# Side-chain swaps in a nanobody designed against Gar1

The target is the H/ACA RNA-protein complex protein Gar1 from a Candidatus Methanomethylophilaceae archaeon.

Target sequence: MDYLGEVETITHDGKIIVRAVTTPDVNNTVFDSLEHKIGTVKRVFGPVDSPYVTVLPTTKADLNGYLNKKTYFKGENRNGKDKGRRGRN

Starting nanobody, numbered sequentially along the chain: EVQLVESGGGLVQPGGSLRLSCAASGRTSSTDNSGWYRQAPGKGRELVAGIFEEVGITGYADSVKGRFTISRDNAKNTLYLQMNSLRPEDTAVYYCAFAKGENVYWRVEDEDYWGQGTLVTVSS

Backbone model:
């Protein structure tokens, strides 16, 4: 698992927003520091060097408990891939 | 498709204020990535401010932080840039831009739609 970043905010409609240090792929699985699944990546946006990542959580309950927590992700490839534009659909 | 029309540019003295508007028409969404860019004579187009309306997150170039504010009025389908404490180095053609998709950064090459630009001149 690779470090993704810290949870910065929770949206009113129940999405987790992570301020990331790397770019994951859409649909990558996101975990807490204890390797419990938090949810999946829905969207990447914002600054190129430190993007925001929208995570769709596996449960809608008690999401504020994630605020300021470190997050991790599993993907097909390791970090270091191009940070180019993706996901136009 | 999306069409964008900027307005609100003009000549202003240093320390003055302007509010730019970007009227958008066509298929827009709160999940669209949008922003304001500017291009000074002889220079490349650069990010001024970005906004991702779905979550209300904004970002600014360091040179304008604290002086400029980006906002979007979804009812009017209009993107705004409030520019305060203007300086001569803010002189440029200002463009609004929109982009669709799941991996869309605030940068020129990721933007899908551009307006024609509005000139802002800051001079004594």
């Amino acid at each position: 698992m690779d470090y993704l970043g810290e949870v910065e905010t929770i949206t009113h409609d129940g999405k987790i927003i992570v301020r990331a240090v790397t770019t994951p792929d859409v649909n990558n699985t996101v975990f807490d520091s204890l390797e419990h699944k938090i949810g999946t990546v829905k969207r990447v946006f914002g600054p190129v060097d430190s993007p925001y990542v929208t995570v769709l959580p596996t449960t809608k309950a008690d999401l504020n408990g994630y605020l300021n927590k470190k997050t991790y992700f599993k993907g097909e490839n390791r970090n270091g891939k191009d940070k180019g534009r993706r996901g136009r659909n | 498709e999306v069409q964008l029309v900027e307005s609100g540019g003009g000549l202003v003295q240093p320390g003055g204020s302007l509010r730019l508007s970007c009227a958008a028409s066509g298929r827009t969404s709160s999940t669209d990535n949008s922003g304001w860019y500017r291009q000074a004579p002889g220079k490349g187009r650069e990010l001024v401010a970005g906004i991702f309306e779905e979550v209300g997150i904004t970002g600014y170039a360091d040179s304008v932080k604290g002086r400029f504010t980006i906002s979007r009025d979804n009812a009017k389908n209009t993107l705004y840039l409030q520019m305060n404490s203007l300086r001569p180095e803010d002189t440029a053609v200002y463009y609004c831009a929109f982009a669709k998709g799941e991996n869309v950064y605030w940068r020129v090459e990721d933007e899908d739609y551009w307006g024609q630009g509005t000139l802002v001149t800051v001079s004594s």

The structures here are computed rather than measured, so every effect on binding is a prediction.

## Step 1: F52Y+W106N

Swapping F52Y+W106N gives a predicted loss against the starting design, which serves as the baseline until a variant betters it. In that design, CDR2 Phe52 rests against target Arg43 and Phe45, while CDR3 Trp106 covers target Gly46 and Pro47 and shares a backbone hydrogen bond with Gly46. The variant cannot be placed reliably on Gar1, so its contacts are unknown and neither swap can be singled out.

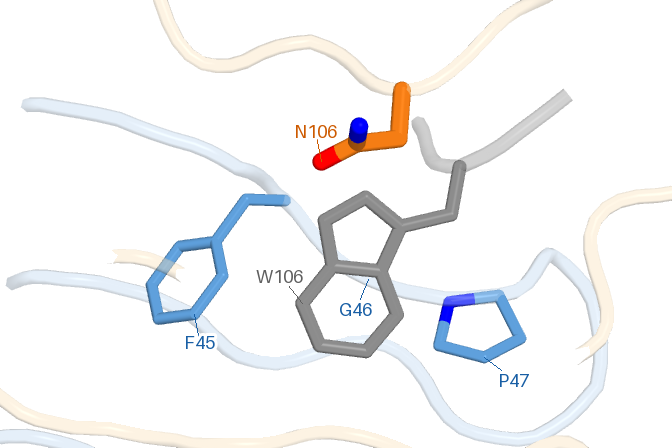
W106N beside target Phe45, Gly46 and Pro47, with the old side chain gray, the new one orange and target residues blue. Here and below, any dashes link polar atoms that lie close in one sampled model; some don't hold up in repeat predictions, and the text doesn't count them.

## Step 2: N103L+W106F

N103L+W106F brings a large predicted loss. Binder Asn103 only grazes target Val26, Val44, Arg86 and Gly87, and the variant's binding mode is uncertain. A smaller ring at binder position 106 may cover target Gly46 and Pro47 less well, but the leucine could also be responsible.

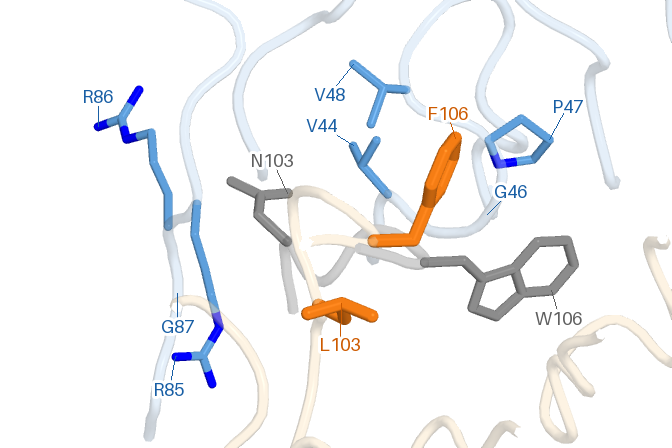
N103L+W106F laid onto the baseline pose, near target Val44, Gly46, Pro47 and Arg86.

## Step 3: G101S+Y105P

A large predicted loss follows G101S+Y105P. In the baseline, the backbone of binder Gly101 hydrogen-bonds to target Arg43, and binder Tyr105 hydrogen-bonds to target Thr23 while lying against Val44, Val48 and Pro51. No dependable complex emerges for the variant. Either swap could distort CDR3, since serine lacks glycine's backbone freedom and proline restricts the backbone while removing the aromatic ring.

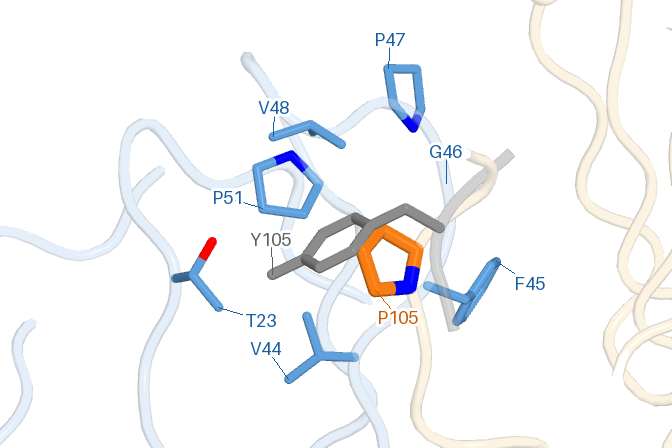
Y105P among target Thr23, Val44, Val48 and Pro51.

## Step 4: Y105F+W106E

Y105F+W106E leaves predicted binding essentially unchanged and is not kept. The nanobody adopts a different pose, in which its Phe105 merely brushes target Phe45 and Gly46, and its Glu106 skims target Val44. Because the arrangement differs, the tie says little about either swap in the original pose.

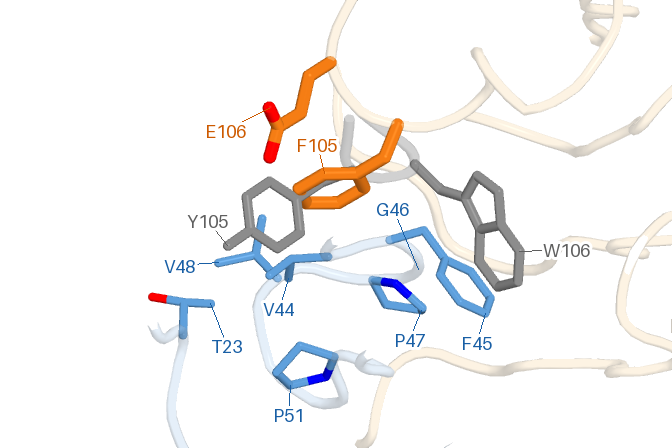
Y105F+W106E with target Thr23, Val44 to Val48, and Pro51.

## Step 5: T31D

T31D makes no appreciable predicted difference, so the baseline stands. CDR1 Thr31 hardly reaches target Arg43, whereas aspartate forms a salt bridge with it. The cost of taking water away from the charged groups may offset their attraction.

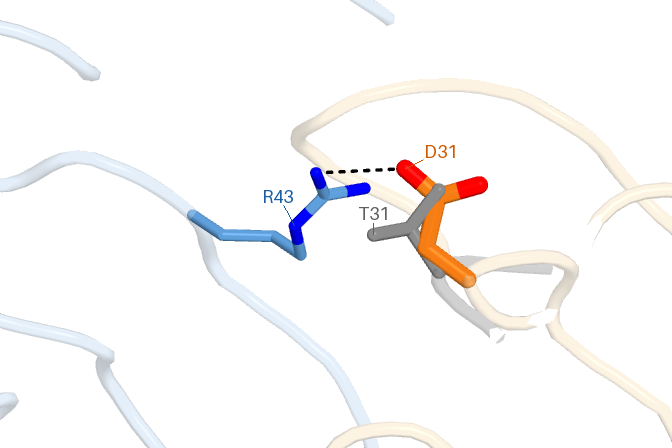
T31D next to target Arg43.

## Step 6: I57K+N103T

I57K+N103T yields a large predicted gain and becomes the baseline. In CDR2, Lys57 keeps the contacts that isoleucine makes with target Phe45 and Tyr52, and adds a salt bridge to target Glu8 and a hydrogen bond to Thr9. Lysine plausibly suits this site because its hydrocarbon stem can lie along aromatic rings while its charged tip reaches polar partners.

In CDR3, Thr103 replaces asparagine's glancing contacts with closer ones to target Val44 and Arg85, plus a backbone hydrogen bond with Arg86. Both swaps add interactions, and their shares of the credit cannot be separated.

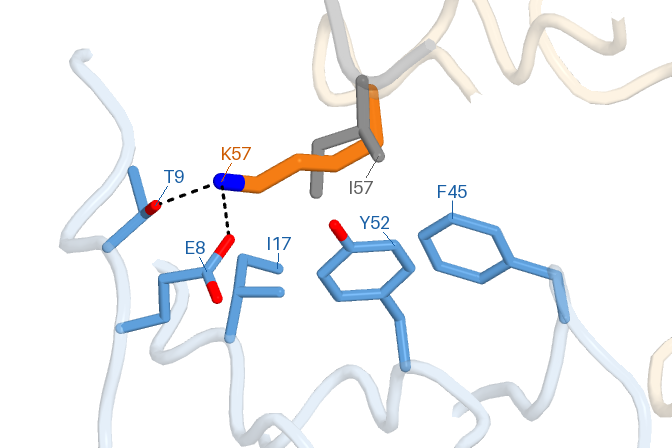
I57K with target Glu8, Thr9, Ile17, Phe45 and Tyr52.

## Step 7: F52Q

F52Q produces a predicted gain and is carried forward. Binder Gln52 stays against target Phe45 but gives up phenylalanine's contact with Arg43. Elsewhere, binder Thr31 settles against target Arg43 and binder Trp106 against target Phe45, while binder Glu102 and Asp110 lose contact with target Gly87 and Arg85, respectively. The slimmer, more flexible glutamine may help by letting its neighbours fit more closely.

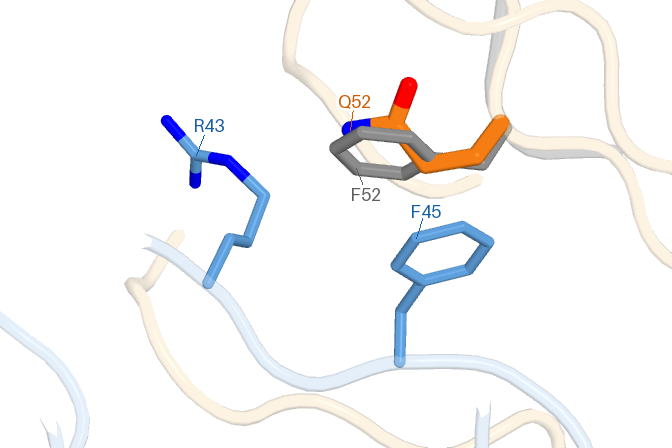
F52Q beside target Arg43 and Phe45.

## Step 8: E102F

With E102F, predicted binding holds about level, and the swap is not adopted. CDR3 Glu102 leans on target Val26, whereas phenylalanine meets target Arg43 and the tail from Gly87 to Asn89. The backbone hydrogen bond with target Val44 survives. Binder Thr31, Lys100 and Trp106 also gain contacts with target Asn89, Arg86 and Tyr52, respectively. The contacts do not explain why these additions bring no benefit.

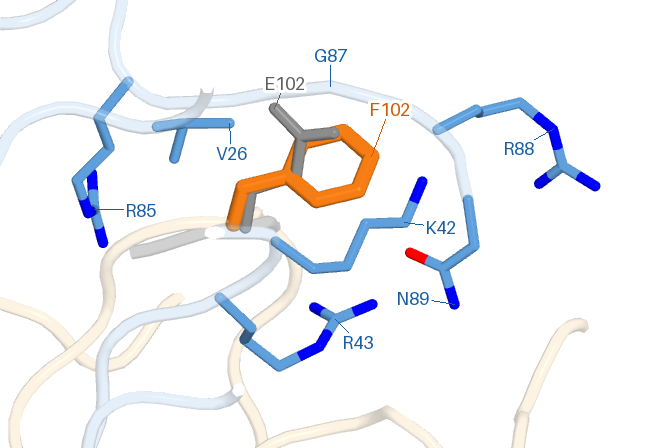
E102F with target Val26, Arg43 and Gly87 to Asn89.

## Step 9: E102D+T103G

The pair E102D+T103G incurs a large predicted loss. Binder Asp102 retains the backbone bond to target Val44 but leaves Val26 for a salt bridge with Arg43. Binder Gly103, lacking threonine's side chain, makes only faint contact with target Val44 and Arg85. Lost packing or a floppier loop may outweigh the new charge pair.

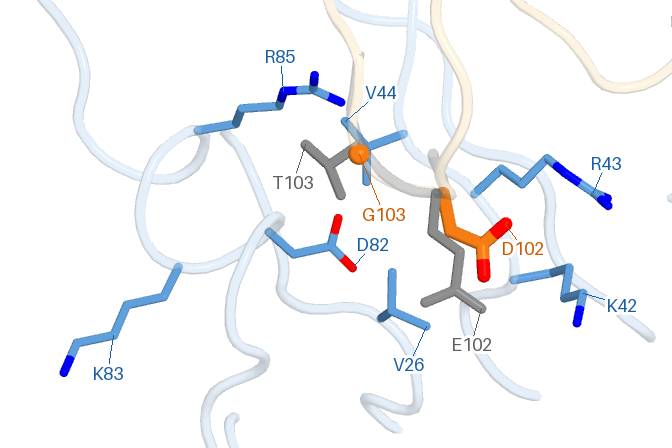
E102D+T103G near target Val26, Arg43, Val44 and Arg85.

## Step 10: T31Q+D110Q

T31Q+D110Q results in a large predicted loss. Binder Gln31 remains against target Arg43 and adds a hydrogen bond to it. In CDR3, Asp110 touches target Arg86 and bonds to it through the backbone, whereas Gln110 shifts to target Arg85, hydrogen-bonding to its backbone. Removing a negative charge beside this arginine-rich tail may be costly, though that swap is not tested alone.

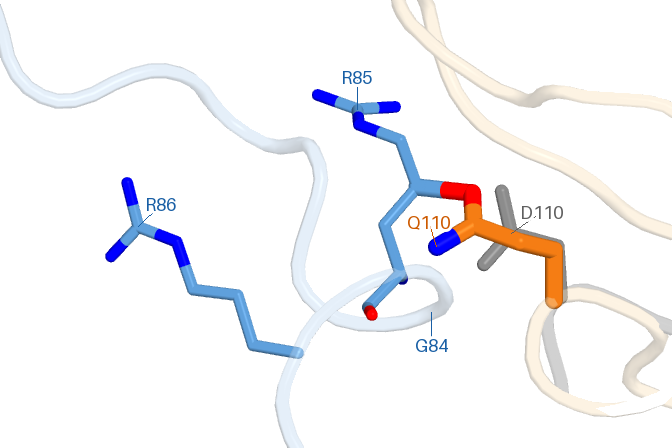
D110Q beside target Gly84, Arg85 and Arg86.

## Step 11: W106M

On its own, W106M causes a large predicted loss. Binder Trp106 spans target Phe45, Gly46 and Pro47, while methionine preserves only the contact and backbone bond with Gly46. This isolates the side chain's contribution and suggests that, in this pose, the patch needs the broad, flat indole. The tie with glutamate in step 4 involves a different pose.

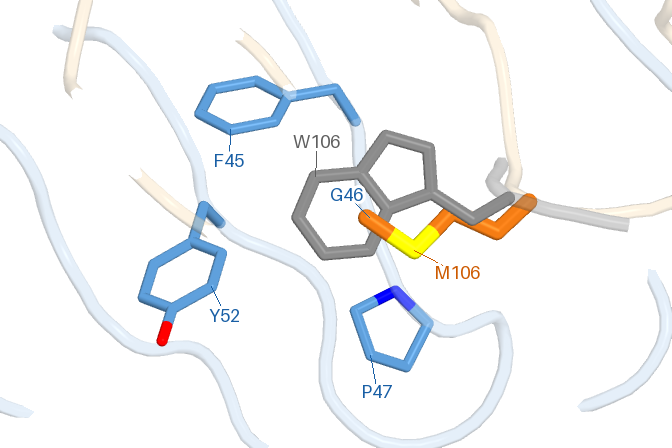
W106M with target Phe45, Gly46, Pro47 and Tyr52.

## Step 12: V55I+A99G

For V55I+A99G, the predicted loss is large. CDR2 Ile55 meets the same target residues as valine, namely Thr11, Ile17 and Phe45, and CDR3 Gly99 loses only alanine's marginal contact with target Arg86. The contacts offer no clear explanation, although crowding by isoleucine or a loosened base of CDR3 is conceivable.

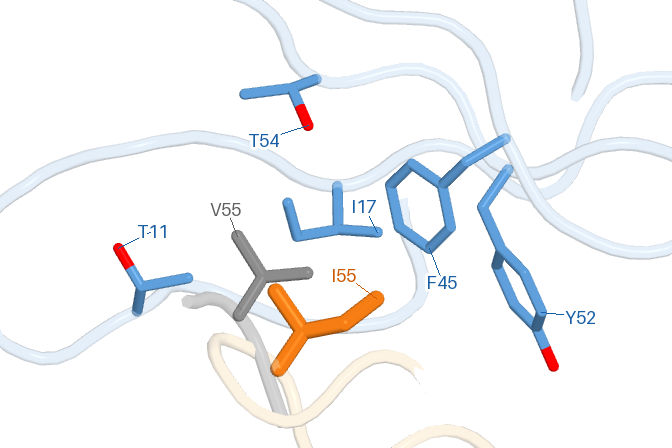
V55I among target Thr11, Ile17 and Phe45.

## Step 13: E54T+R107I

E54T+R107I leads to a large predicted loss. In the baseline, CDR2 Glu54 forms salt bridges with target Lys15 and Arg43, and CDR3 Arg107 lies along target Val48. The variant's placement is too uncertain to interpret. Neutral threonine cannot supply those salt bridges, which is a plausible cause, but the isoleucine may also contribute.

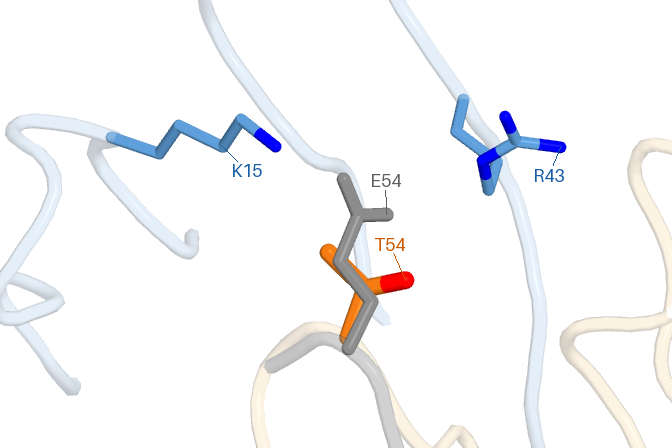
E54T laid onto the baseline pose, with target Lys15 and Arg43.

## Step 14: K57S+G101A

Combining K57S+G101A gives a large predicted loss. No trustworthy pose is found, so only the old contacts offer clues. Serine is probably too short to stand in for binder Lys57 across target Glu8, Thr9, Phe45 and Tyr52. Alanine may also disturb the backbone bond from binder Gly101 to target Arg43.

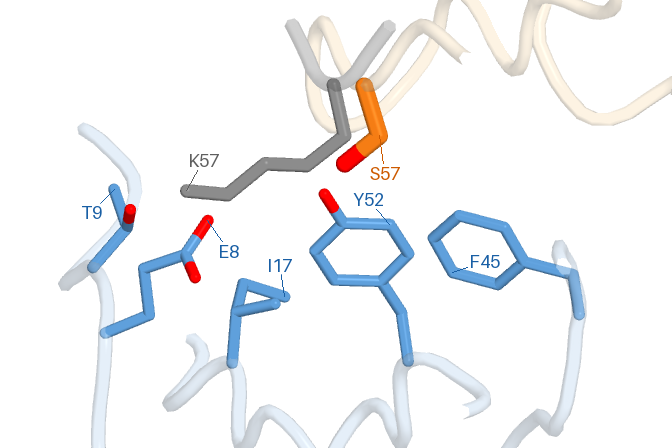
K57S with target Glu8, Thr9, Phe45 and Tyr52.

## Step 15: T31E+Y105F

A predicted gain accompanies T31E+Y105F, and both swaps enter the baseline. Binder Glu31 keeps threonine's contact with target Arg43 and adds a salt bridge, while binder Glu54 loses its own bridge to that arginine. Binder Phe105 gives up tyrosine's hydrogen bond to target Thr23 and its contact with Lys83, but sits against target Thr23, Val44, Val48 and Pro51.

The ring therefore seems to matter more than the hydroxyl on this largely nonpolar patch. Neither swap is isolated, and the neutral result of T31D cautions against crediting the salt bridge alone.

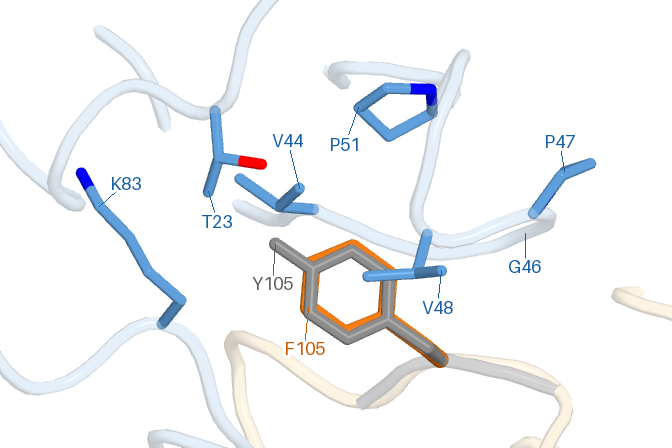
Y105F with target Thr23, Val44, Val48, Pro51 and Lys83.

## Step 16: E102W+F105V

E102W+F105V ends in a large predicted loss. Binder Trp102 keeps the contact with target Val26 and the backbone bond with Val44, and also reaches Arg43. Binder Val105 retains only target Val48 among the ring's former partners, and binder Trp106 loses target Phe45. Valine's poor coverage of the patch is the likelier cause, although a cost from the bulky Trp102 cannot be excluded.

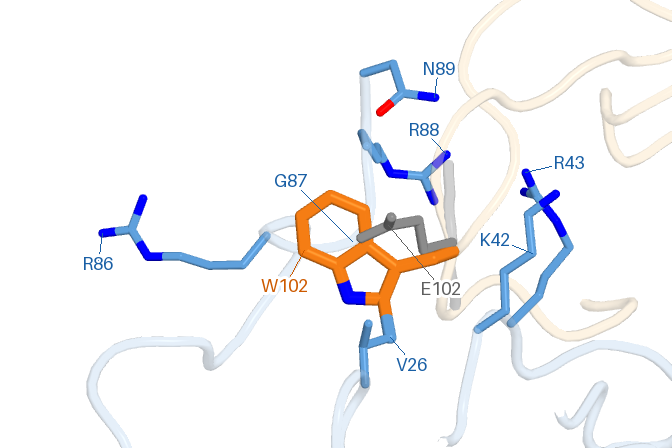
E102W near target Val26, Lys42, Arg43 and Arg86 to Asn89.

## The resulting design: T31E+F52Q+I57K+N103T+Y105F

The best design is the baseline from step 15, which also carries the swaps of steps 6 and 7. It shows a large predicted gain over the start, and its interface is modelled with confidence.

Final sequence: EVQLVESGGGLVQPGGSLRLSCAASGRTSSEDNSGWYRQAPGKGRELVAGIQEEVGKTGYADSVKGRFTISRDNAKNTLYLQMNSLRPEDTAVYYCAFAKGETVFWRVEDEDYWGQGTLVTVSS

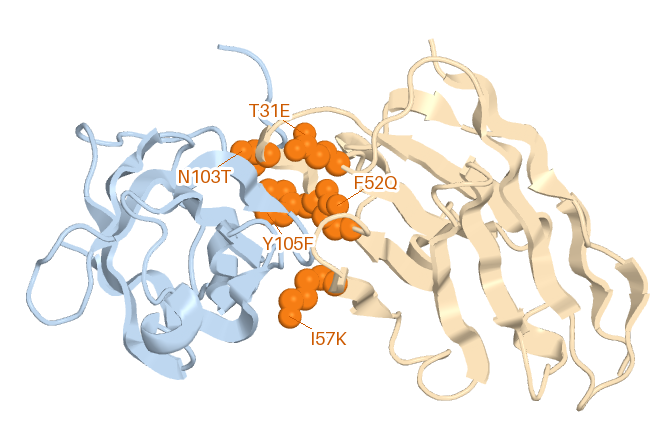
The whole final complex, with Gar1 pale blue, the nanobody pale orange and the side chains that differ from the start as orange spheres.

## What Gar1 wants from a binder

The predictions favor a CDR3 whose backbone hydrogen-bonds along target Arg43 to Gly46, through binder Gly101, Glu102, Val104 and Trp106. In this pose they favor an aromatic ring at binder position 105, against target Thr23, Val44, Val48 and Pro51, and tryptophan at 106, across target Phe45 to Pro47 and Tyr52. Binder Thr103 and Arg107 flank these, on target Val44 and Val48, respectively.

In CDR2, the favored design surrounds target Phe45 with glutamine at 52, a compact valine at 55 and a long, positive lysine at 57 that also reaches target Glu8 and Thr9. Acidic side chains at binder positions 31 and 54 pair with target Arg43 and Lys15, respectively.

The predictions argue against shrinking binder Trp106 and, less directly, against removing the ring at 105, replacing Gly101, putting glycine at 99 or 103, or neutralizing Glu54, Lys57 or Asp110. The preferences for Gln52 and Trp106 have support from single swaps, whereas the others rest on paired swaps and modelled contacts. An extra salt bridge or wider contact with the target's tail does not by itself ensure a predicted gain.